# Single changes in a nanobody against the archaeal RNA-binding protein YhbY

The nanobody covers a largely polar surface on an archaeal YhbY family RNA-binding protein. This surface combines acidic side chains on a helix, a hydrophobic spot on a strand, and a loop near the C-terminus that carries both charges. All structures and binding effects described here come from computer prediction, and none has been measured in a laboratory.

Target sequence: MLPVLRSRAMLLEPAVRIGKNGLTPAVIREIDALLDKRKLVKIKLLKSSMETAEKQQLITAAAKETGALLVQSAGMTFALYREAPGPRPK

Starting nanobody sequence: QVQLQESGGGLVQPGGSLRLSCAASGSIFGPYTMGWYRQAPGKQREPVAISYSISRTKYAEPVKGRFTISRDNAQNKVYLQMNSLKPEDTAVYYCWLHDQRTGENSWGQGTQVTVSS

Folding the sequences together gives this model.
Amino acid sequence: MLPVLRSRAMLLEPAVRIGKNGLTPAVIREIDALLDKRKLVKIKLLKSSMETAEKQQLITAAAKETGALLVQSAGMTFALYREAPGPRPK
Amino acid sequence: QVQLQESGGGLVQPGGSLRLSCAASGSIFGPYTMGWYRQAPGKQREPVAISYSISRTKYAEPVKGRFTISRDNAQNKVYLQMNSLKPEDTAVYYCWLHDQRTGENSWGQGTQVTVSS
């Protein structure tokens, strides 16, 4: 449920920081690995002068490239959610 | 409800190839993951190949280099190309879909893959 995910995301420390080089392939691979392990990952943008449109484009690309649900975007942080490989068949 | 329709299973000799297909229809509410699991008789179901997005995939170690998952998001389909098949690949192969918004898992009915001389 999205409200539960948003509440959990508020309590997380950023696990990935994106600097001036932006959303590089290495950053995407790092986010992917963390989503596989943790399902819910908070990301912090370090570029303090980033325009609103540039920020939104980066967040949208990060969600798209990782196939993850955007849970929250607040200030210079956002949170992505992706379920790890699923459970056994019932 | 999401419905998953599988095809492409069968009997093949060792070293042969098969291509599995799975089409998803029905209500998908968020970003979704699709993939293939398999279950051999007397064994636990295991992941084979998972497509988290068109560009992000993971493979079980025994199938790396032999199996390739691909995905057609426009058609909501996933494929599994299986090359260099071995007797230990014999299993029922299940298509799987996970809706990231709802958290629901959906499973196909399974398709039998048998690798034998």
């Amino acid at each position: 449920m999205l409200p539960v995910l948003r509440s959990r995301a508020m309590l997380l420390e950023p696990a990935v920081r994106i600097g001036k080089n932006g959303l590089t392939p290495a950053v995407i691979r790092e986010i992917d690995a963390l989503l596989d392990k943790r399902k819910l990952v908070k990301i912090k943008l370090l570029k303090s002068s980033m325009e609103t449109a540039e920020k939104q484009q980066l967040i949208t690309a990060a969600a798209k490239e990782t196939g993850a649900l955007l849970v929250q975007s607040a200030g210079m942080t956002f949170a992505l959610y992706r379920e790890a490989p699923g459970p056994r068949p019932k | 409800q999401v419905q998953l329709q599988e095809s492409g299973g069968g009997l093949v000799q060792p070293g042969g190839s098969l291509r599995l297909s799975c089409a998803a229809s029905g209500s998908i509410f968020g970003p979704y993951t699709m993939g293939w699991y398999r279950q051999a008789p007397g064994k636990q179901r295991e992941p084979v190949a998972i497509s988290y997005s068109i560009s992000r995939t993971k493979y079980a170690e025994p199938v790396k280099g032999r199996f390739t998952i691909s995905r057609d998001n426009a058609q909501n389909k996933v494929y599994l190309q299986m090359n260099s098949l071995k007797p230990e690949d014999t299993a029922v192969y299940y298509c799987w879909l996970h809706d990231q918004r709802t958290g629901e898992n959906s499973w196909g009915q399974g398709t039998q893959v048998t690798v034998s001389s």

Residues are numbered sequentially along each chain, without an antibody numbering scheme. At the start, the binder's CDR2 faces the target's helical D32 and D36, and its CDR1 meets the target's strand residue L69. The target's loop, from R82 to G86, lies against CDR2, CDR3 and the framework. Each round makes one change to the working design, the best so far, and is judged against it.

## Round 1: Y52N

Y52N, in CDR2, comes out far ahead in the prediction. The tyrosine lies against the target's R82 and P85, whereas asparagine keeps only R82. Elsewhere, the binder's P31 gains contact with the target's A68, and its S55 forms a hydrogen bond to the backbone of the target's E65. A smaller, neutral side chain may let the binder settle closer. Y52N enters the working design.

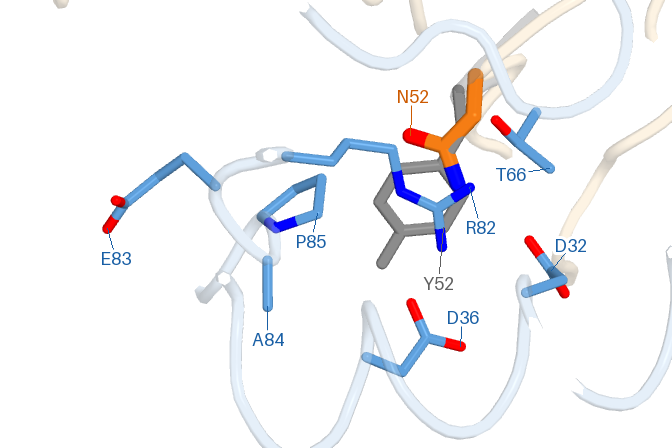
Y52N near the target's R82 and P85, with the old side chain in gray, the new one in orange and target residues in blue. The close-ups each come from a single predicted structure, whose polar contacts are dashed; the text goes by what most predictions agree on, which may be fewer bonds.

## Round 2: H98R

The predicted effect of H98R, in CDR3, is positive. Histidine simply rests against the target's E83. Arginine keeps that contact, forms a salt bridge with E83 and adds a hydrogen bond to the target's Y81. Its length and dependable positive charge probably suit this pairing of an acid and a hydroxyl group. The change is carried forward.

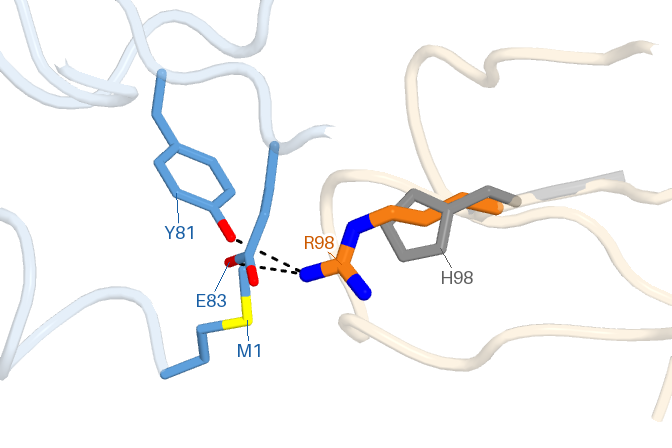
H98R with the target's M1, Y81 and E83.

## Round 3: Q100L

Q100L, also in CDR3, comes out far behind in the prediction. Glutamine lies along the target's R82 and hydrogen-bonds to the backbone of its E83. With leucine, the binder cannot be placed reliably. Leucine is similar in size but has no polar group, which suggests that the amide matters here. Glutamine stays.

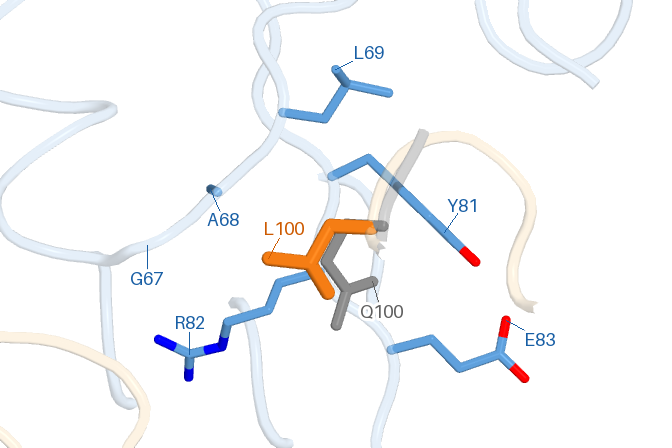
Q100L laid onto the earlier design's pose, near the target's Y81, R82 and E83.

## Round 4: R56D

For R56D in CDR2, the predicted effect is strongly negative. Arginine touches the target's D32, while the aspartate variant finds no convincing position on the target. An added negative charge beside D32 would plausibly be repelled. The working design is unchanged.

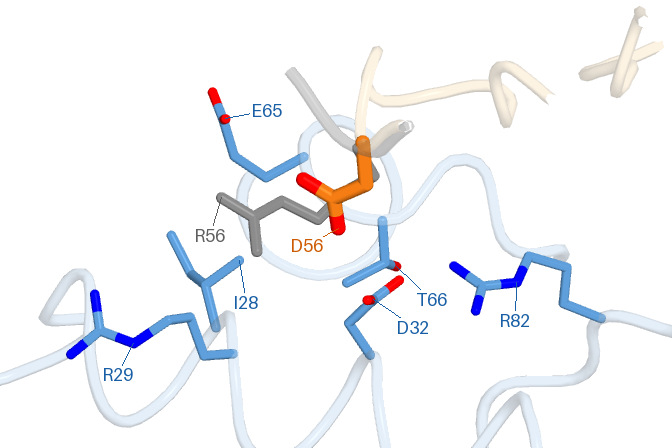
R56D laid onto the earlier design's pose, with the target's D32, E65 and R82.

## Round 5: K58G

K58G puts the design far behind in the prediction. This CDR2 lysine forms salt bridges with the target's D32 and D36 and also leans against D36. Glycine removes both charge and reach, and the modelled complex becomes uncertain. The lysine appears to anchor the binder to the acidic helix, and it is retained.

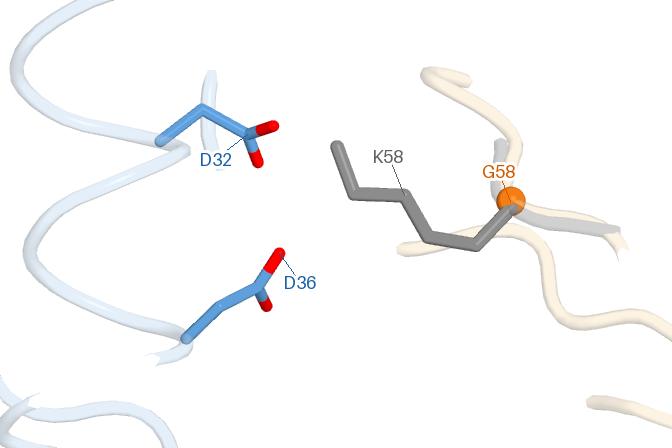
K58G laid onto the earlier design's pose, beside the target's D32 and D36.

## Round 6: P31I

In CDR1, P31I has a large negative predicted effect. Proline sits against the target's A68 and L69. The variant docks differently, with isoleucine meeting the target's L23, T24, P25, I28 and E65 instead, so these contacts replace the original fit. Proline's compact ring and rigid backbone may be what suits the original site. The change is dropped.

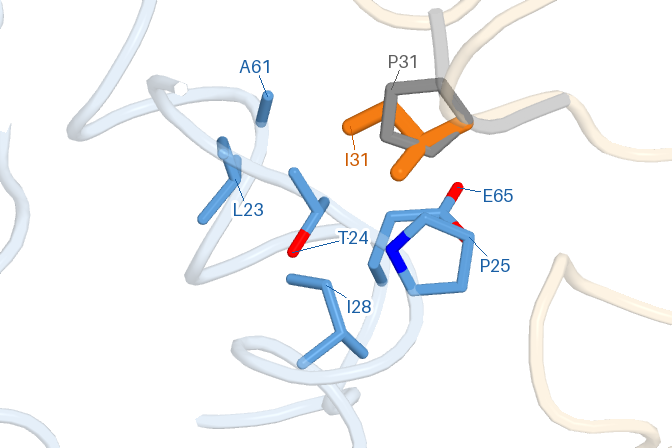
P31I with the old binder laid onto the new pose, among the target's L23, T24, P25, I28 and E65.

## Round 7: R56Y

R56Y comes out well behind in the prediction, by a large margin. The arginine's contact with the target's D32 gives way to a complex with no dependable arrangement. Tyrosine adds no negative charge, so the likelier difficulty is fitting a broad, stiff ring where a flexible chain lay. It is not adopted.

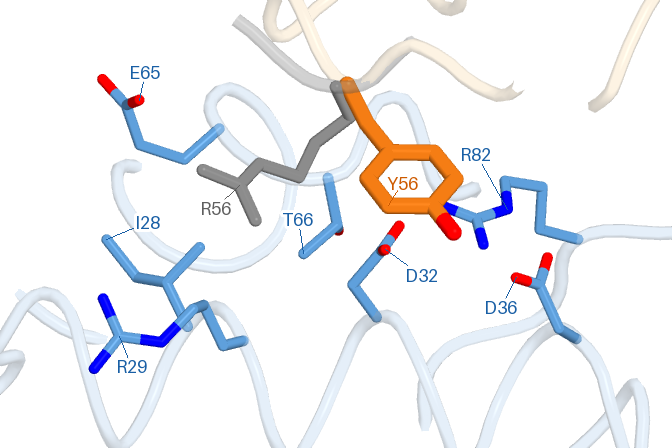
R56Y laid onto the earlier design's pose, near the target's D32, D36 and R82.

## Round 8: R98F

The predicted effect of R98F is sharply negative. Phenylalanine still touches the target's E83, but arginine's salt bridge to that residue and its hydrogen bond to the target's Y81 are gone. Like the original histidine, the ring offers contact without those polar links, which appear to be what the site rewards. Arginine remains.

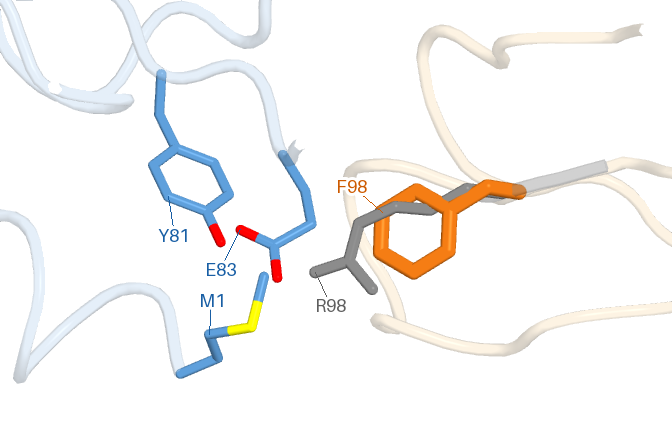
R98F beside the target's M1, Y81 and E83.

## Round 9: R98N

With R98N, the design falls far behind in the prediction. No trustworthy complex emerges to replace the one in which arginine engages the target's Y81 and E83. Asparagine can form hydrogen bonds but is short and uncharged, so polarity alone seems insufficient here. The change is discarded.

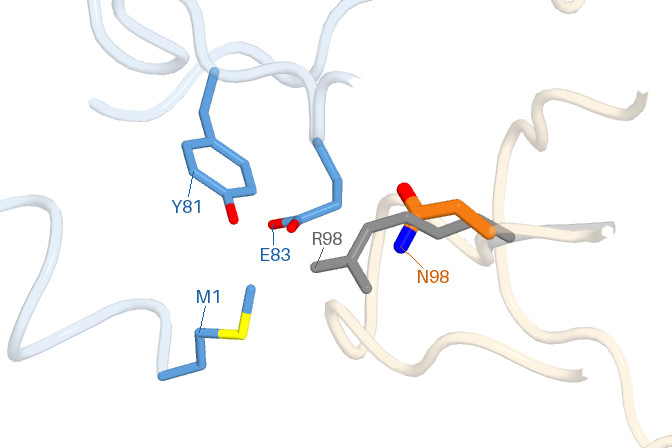
R98N with the target's Y81 and E83, along with M1.

## Round 10: S53G

S53G, in CDR2, comes out about level in the prediction. Serine hydrogen-bonds to the backbone of the target's E65, whereas glycine only grazes the target from K64 to G67. The binder's S55 also loses its bond to E65. In exchange, the binder's T33, P47 and I54 meet the target's R82, P87 and K64, respectively. Gains and losses may cancel, and the working design keeps serine.

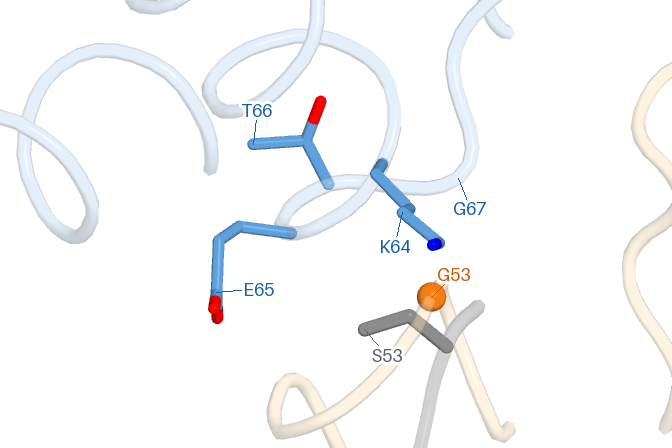
S53G next to the target's K64, E65, T66 and G67.

## Round 11: R56N

R56N comes out ahead in the prediction. Where arginine only touches the target's D32, asparagine forms a hydrogen bond to it, although the binder's S55 loses its bond to the backbone of the target's E65. A compact, neutral donor seems to suit this position, avoiding both aspartate's charge and tyrosine's bulk. R56N joins the working design.

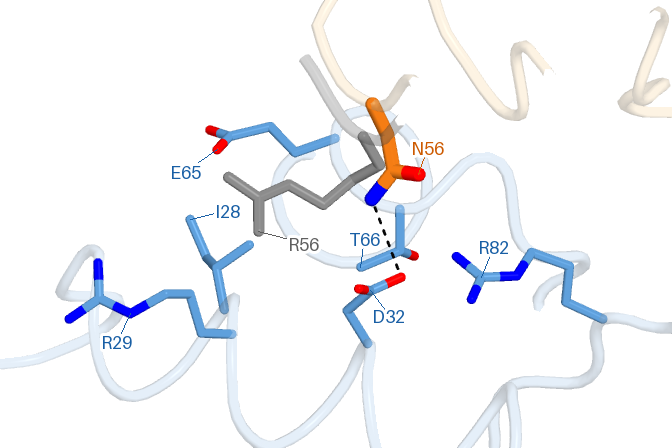
R56N with the target's D32, E65 and R82.

## Round 12: N52K

For N52K, the predicted effect is negative and large. Asparagine rests against the target's R82, but the lysine variant has no well-defined placement. A long, positive side chain may crowd that arginine and be repelled by it. Asparagine is kept.

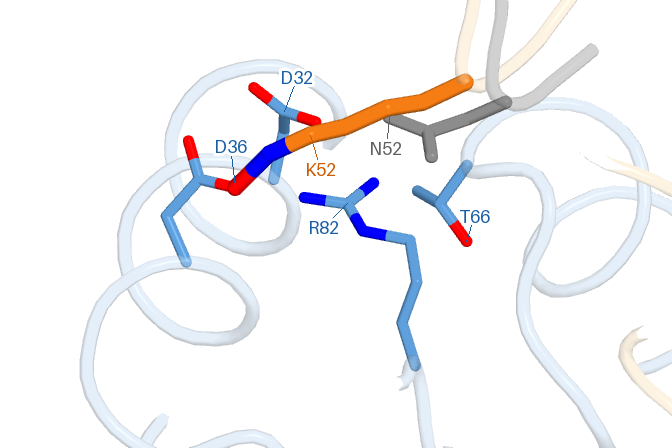
N52K near the target's D32, D36, T66 and R82.

## Round 13: T33Y

T33Y, in CDR1, leaves the design far behind in the prediction. Threonine has no consistent contact with the target, yet with tyrosine the whole docking becomes doubtful. Lost contacts do not explain this, though the large ring might obstruct the target's nearby loop or disturb the binder's own. The change is set aside.

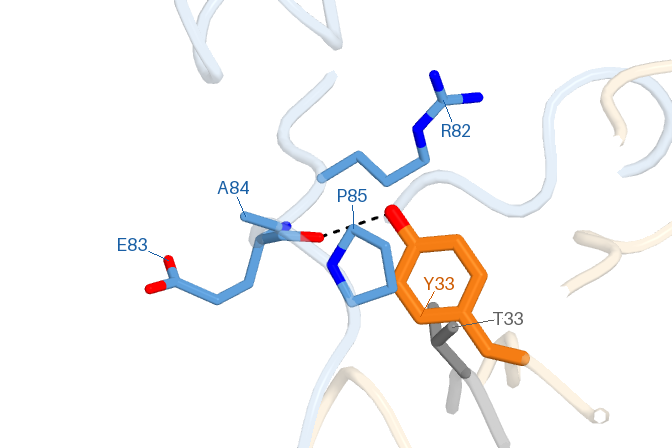
T33Y beside the target's R82, E83, A84 and P85.

## Round 14: P31M

P31M has a strongly negative predicted effect. Proline's fit against the target's A68 and L69 yields to an unreliable complex. Methionine, like isoleucine, is hydrophobic but larger than proline and less restrictive of the backbone, so hydrophobicity is apparently not enough. Proline stays.

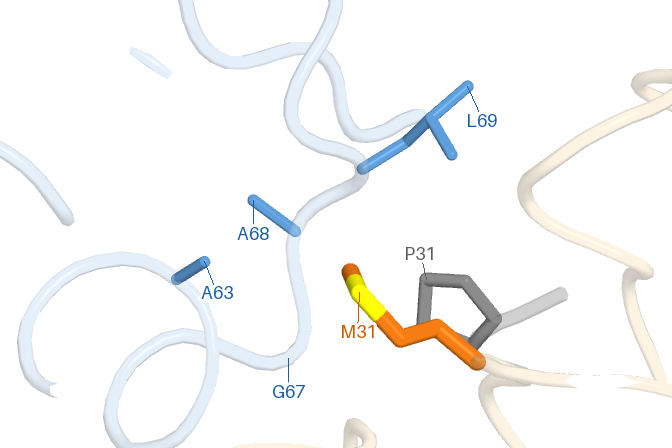
P31M laid onto the earlier design's pose, near the target's G67, A68 and L69.

## Round 15: G103D

The CDR3 change G103D comes out far behind in the prediction. Glycine only brushes the target's M1. Aspartate makes fuller contact with M1 and hydrogen-bonds to the target's Y81, but it also brings a negative charge close to the target's E83. Repulsion, perhaps with the loss of glycine's backbone freedom, may outweigh the added contacts. Glycine is retained.

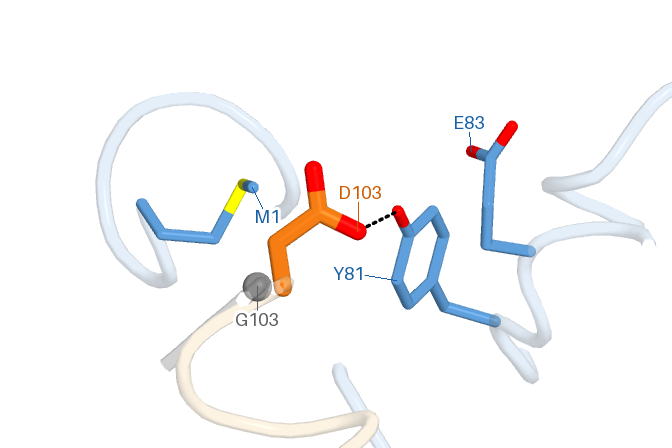
G103D with the target's M1, Y81 and E83.

## Round 16: P31A

With P31A, the predicted effect is again heavily negative. Alanine keeps proline's contact with the target's L69 but loses A68. Since a smaller side chain fares poorly, as the larger ones do, excess bulk cannot be the whole explanation. The ring's shape or its restraint of CDR1 probably matters, and the working design keeps it.

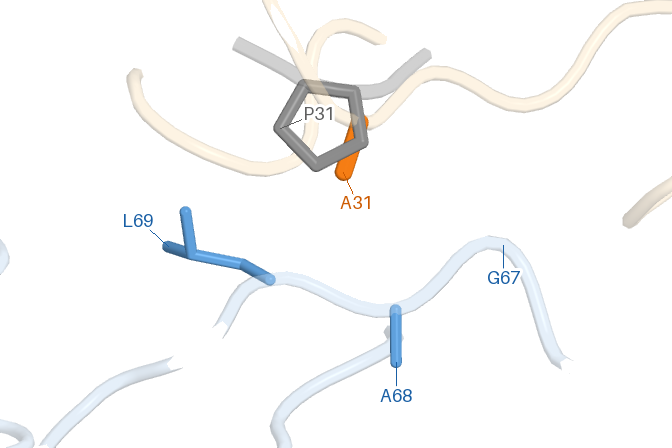
P31A next to the target's G67, A68 and L69.

## Round 17: K58N

K58N lands far behind in the prediction. Lysine bridges to the target's D32 and D36, albeit near the like charge of the target's R82. Asparagine would relieve that repulsion, yet the variant docks without confidence. Together with the glycine result, this points to a need for a long, positive side chain. Lysine remains.

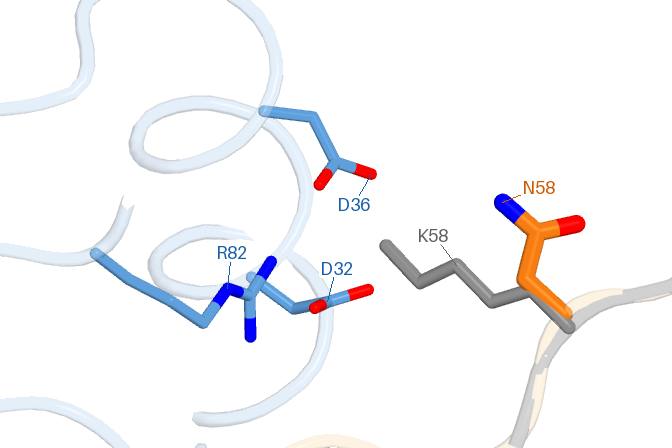
K58N laid onto the earlier design's pose, with the target's D32, D36 and R82.

## Round 18: N52D

The predicted effect of N52D is strongly negative. Asparagine contacts the target's R82, and although aspartate could in principle pair with that arginine, no credible complex results. The target's D32 and E65 are also nearby and may repel it. With tyrosine and lysine also behind asparagine, the position seems to prefer a small, neutral side chain. The change is not kept.

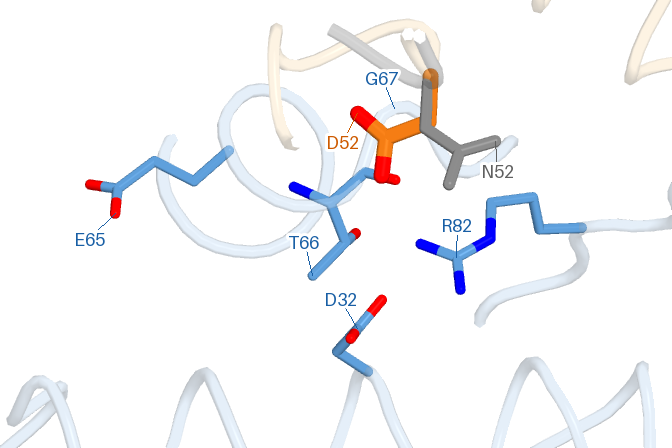
N52D laid onto the earlier design's pose, among the target's D32, E65 and R82.

## The resulting design

The best design overall is Y52N+H98R+R56N. It comes out far ahead of the starting nanobody in the prediction, and its interface is modelled with confidence.

Final sequence: QVQLQESGGGLVQPGGSLRLSCAASGSIFGPYTMGWYRQAPGKQREPVAISNSISNTKYAEPVKGRFTISRDNAQNKVYLQMNSLKPEDTAVYYCWLRDQRTGENSWGQGTQVTVSS

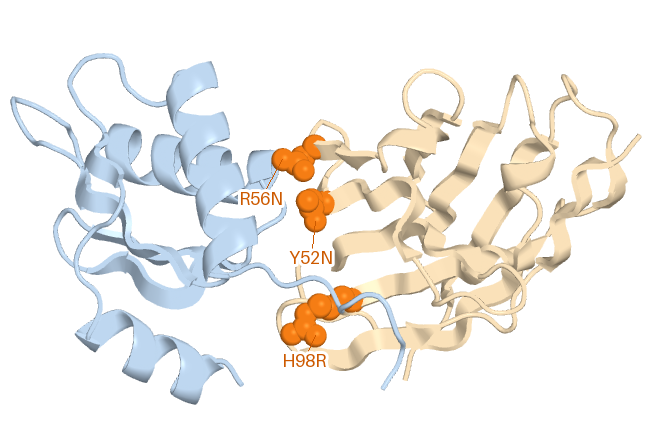
The whole final complex, with the target in pale blue, the binder in pale orange and the side chains that differ from the start as orange spheres.

## What the predictions favor on this target

The predictions favor long, positive side chains where they can form salt bridges: the binder's K58 with the target's D32 and D36, and its R98 with the target's E83, supported by a hydrogen bond to Y81. Neutral amides suit the other key polar sites. The binder's N52 lies against the target's R82, N56 bonds to the target's D32, and Q100 bonds to the backbone of the target's E83. At binder position 31, proline is preferred against the target's A68 and L69.

The binder's Y37 and W96 engage the target's loop around P85, and its R101 touches the target's L69, but these positions are untested. Binder position 53 accepts either serine or glycine with little predicted difference.

On the binder, the predictions argue against aspartate at 52, 56 or 103, all near target acids, and against lysine at 52, beside the target's R82. They also disfavor aromatic rings at 33, 52, 56 and 98, leucine at 100, and short, uncharged replacements at 58 or 98. Added contacts do not guarantee better predicted binding on this surface, where matching charge, reach and shape appears to count for more.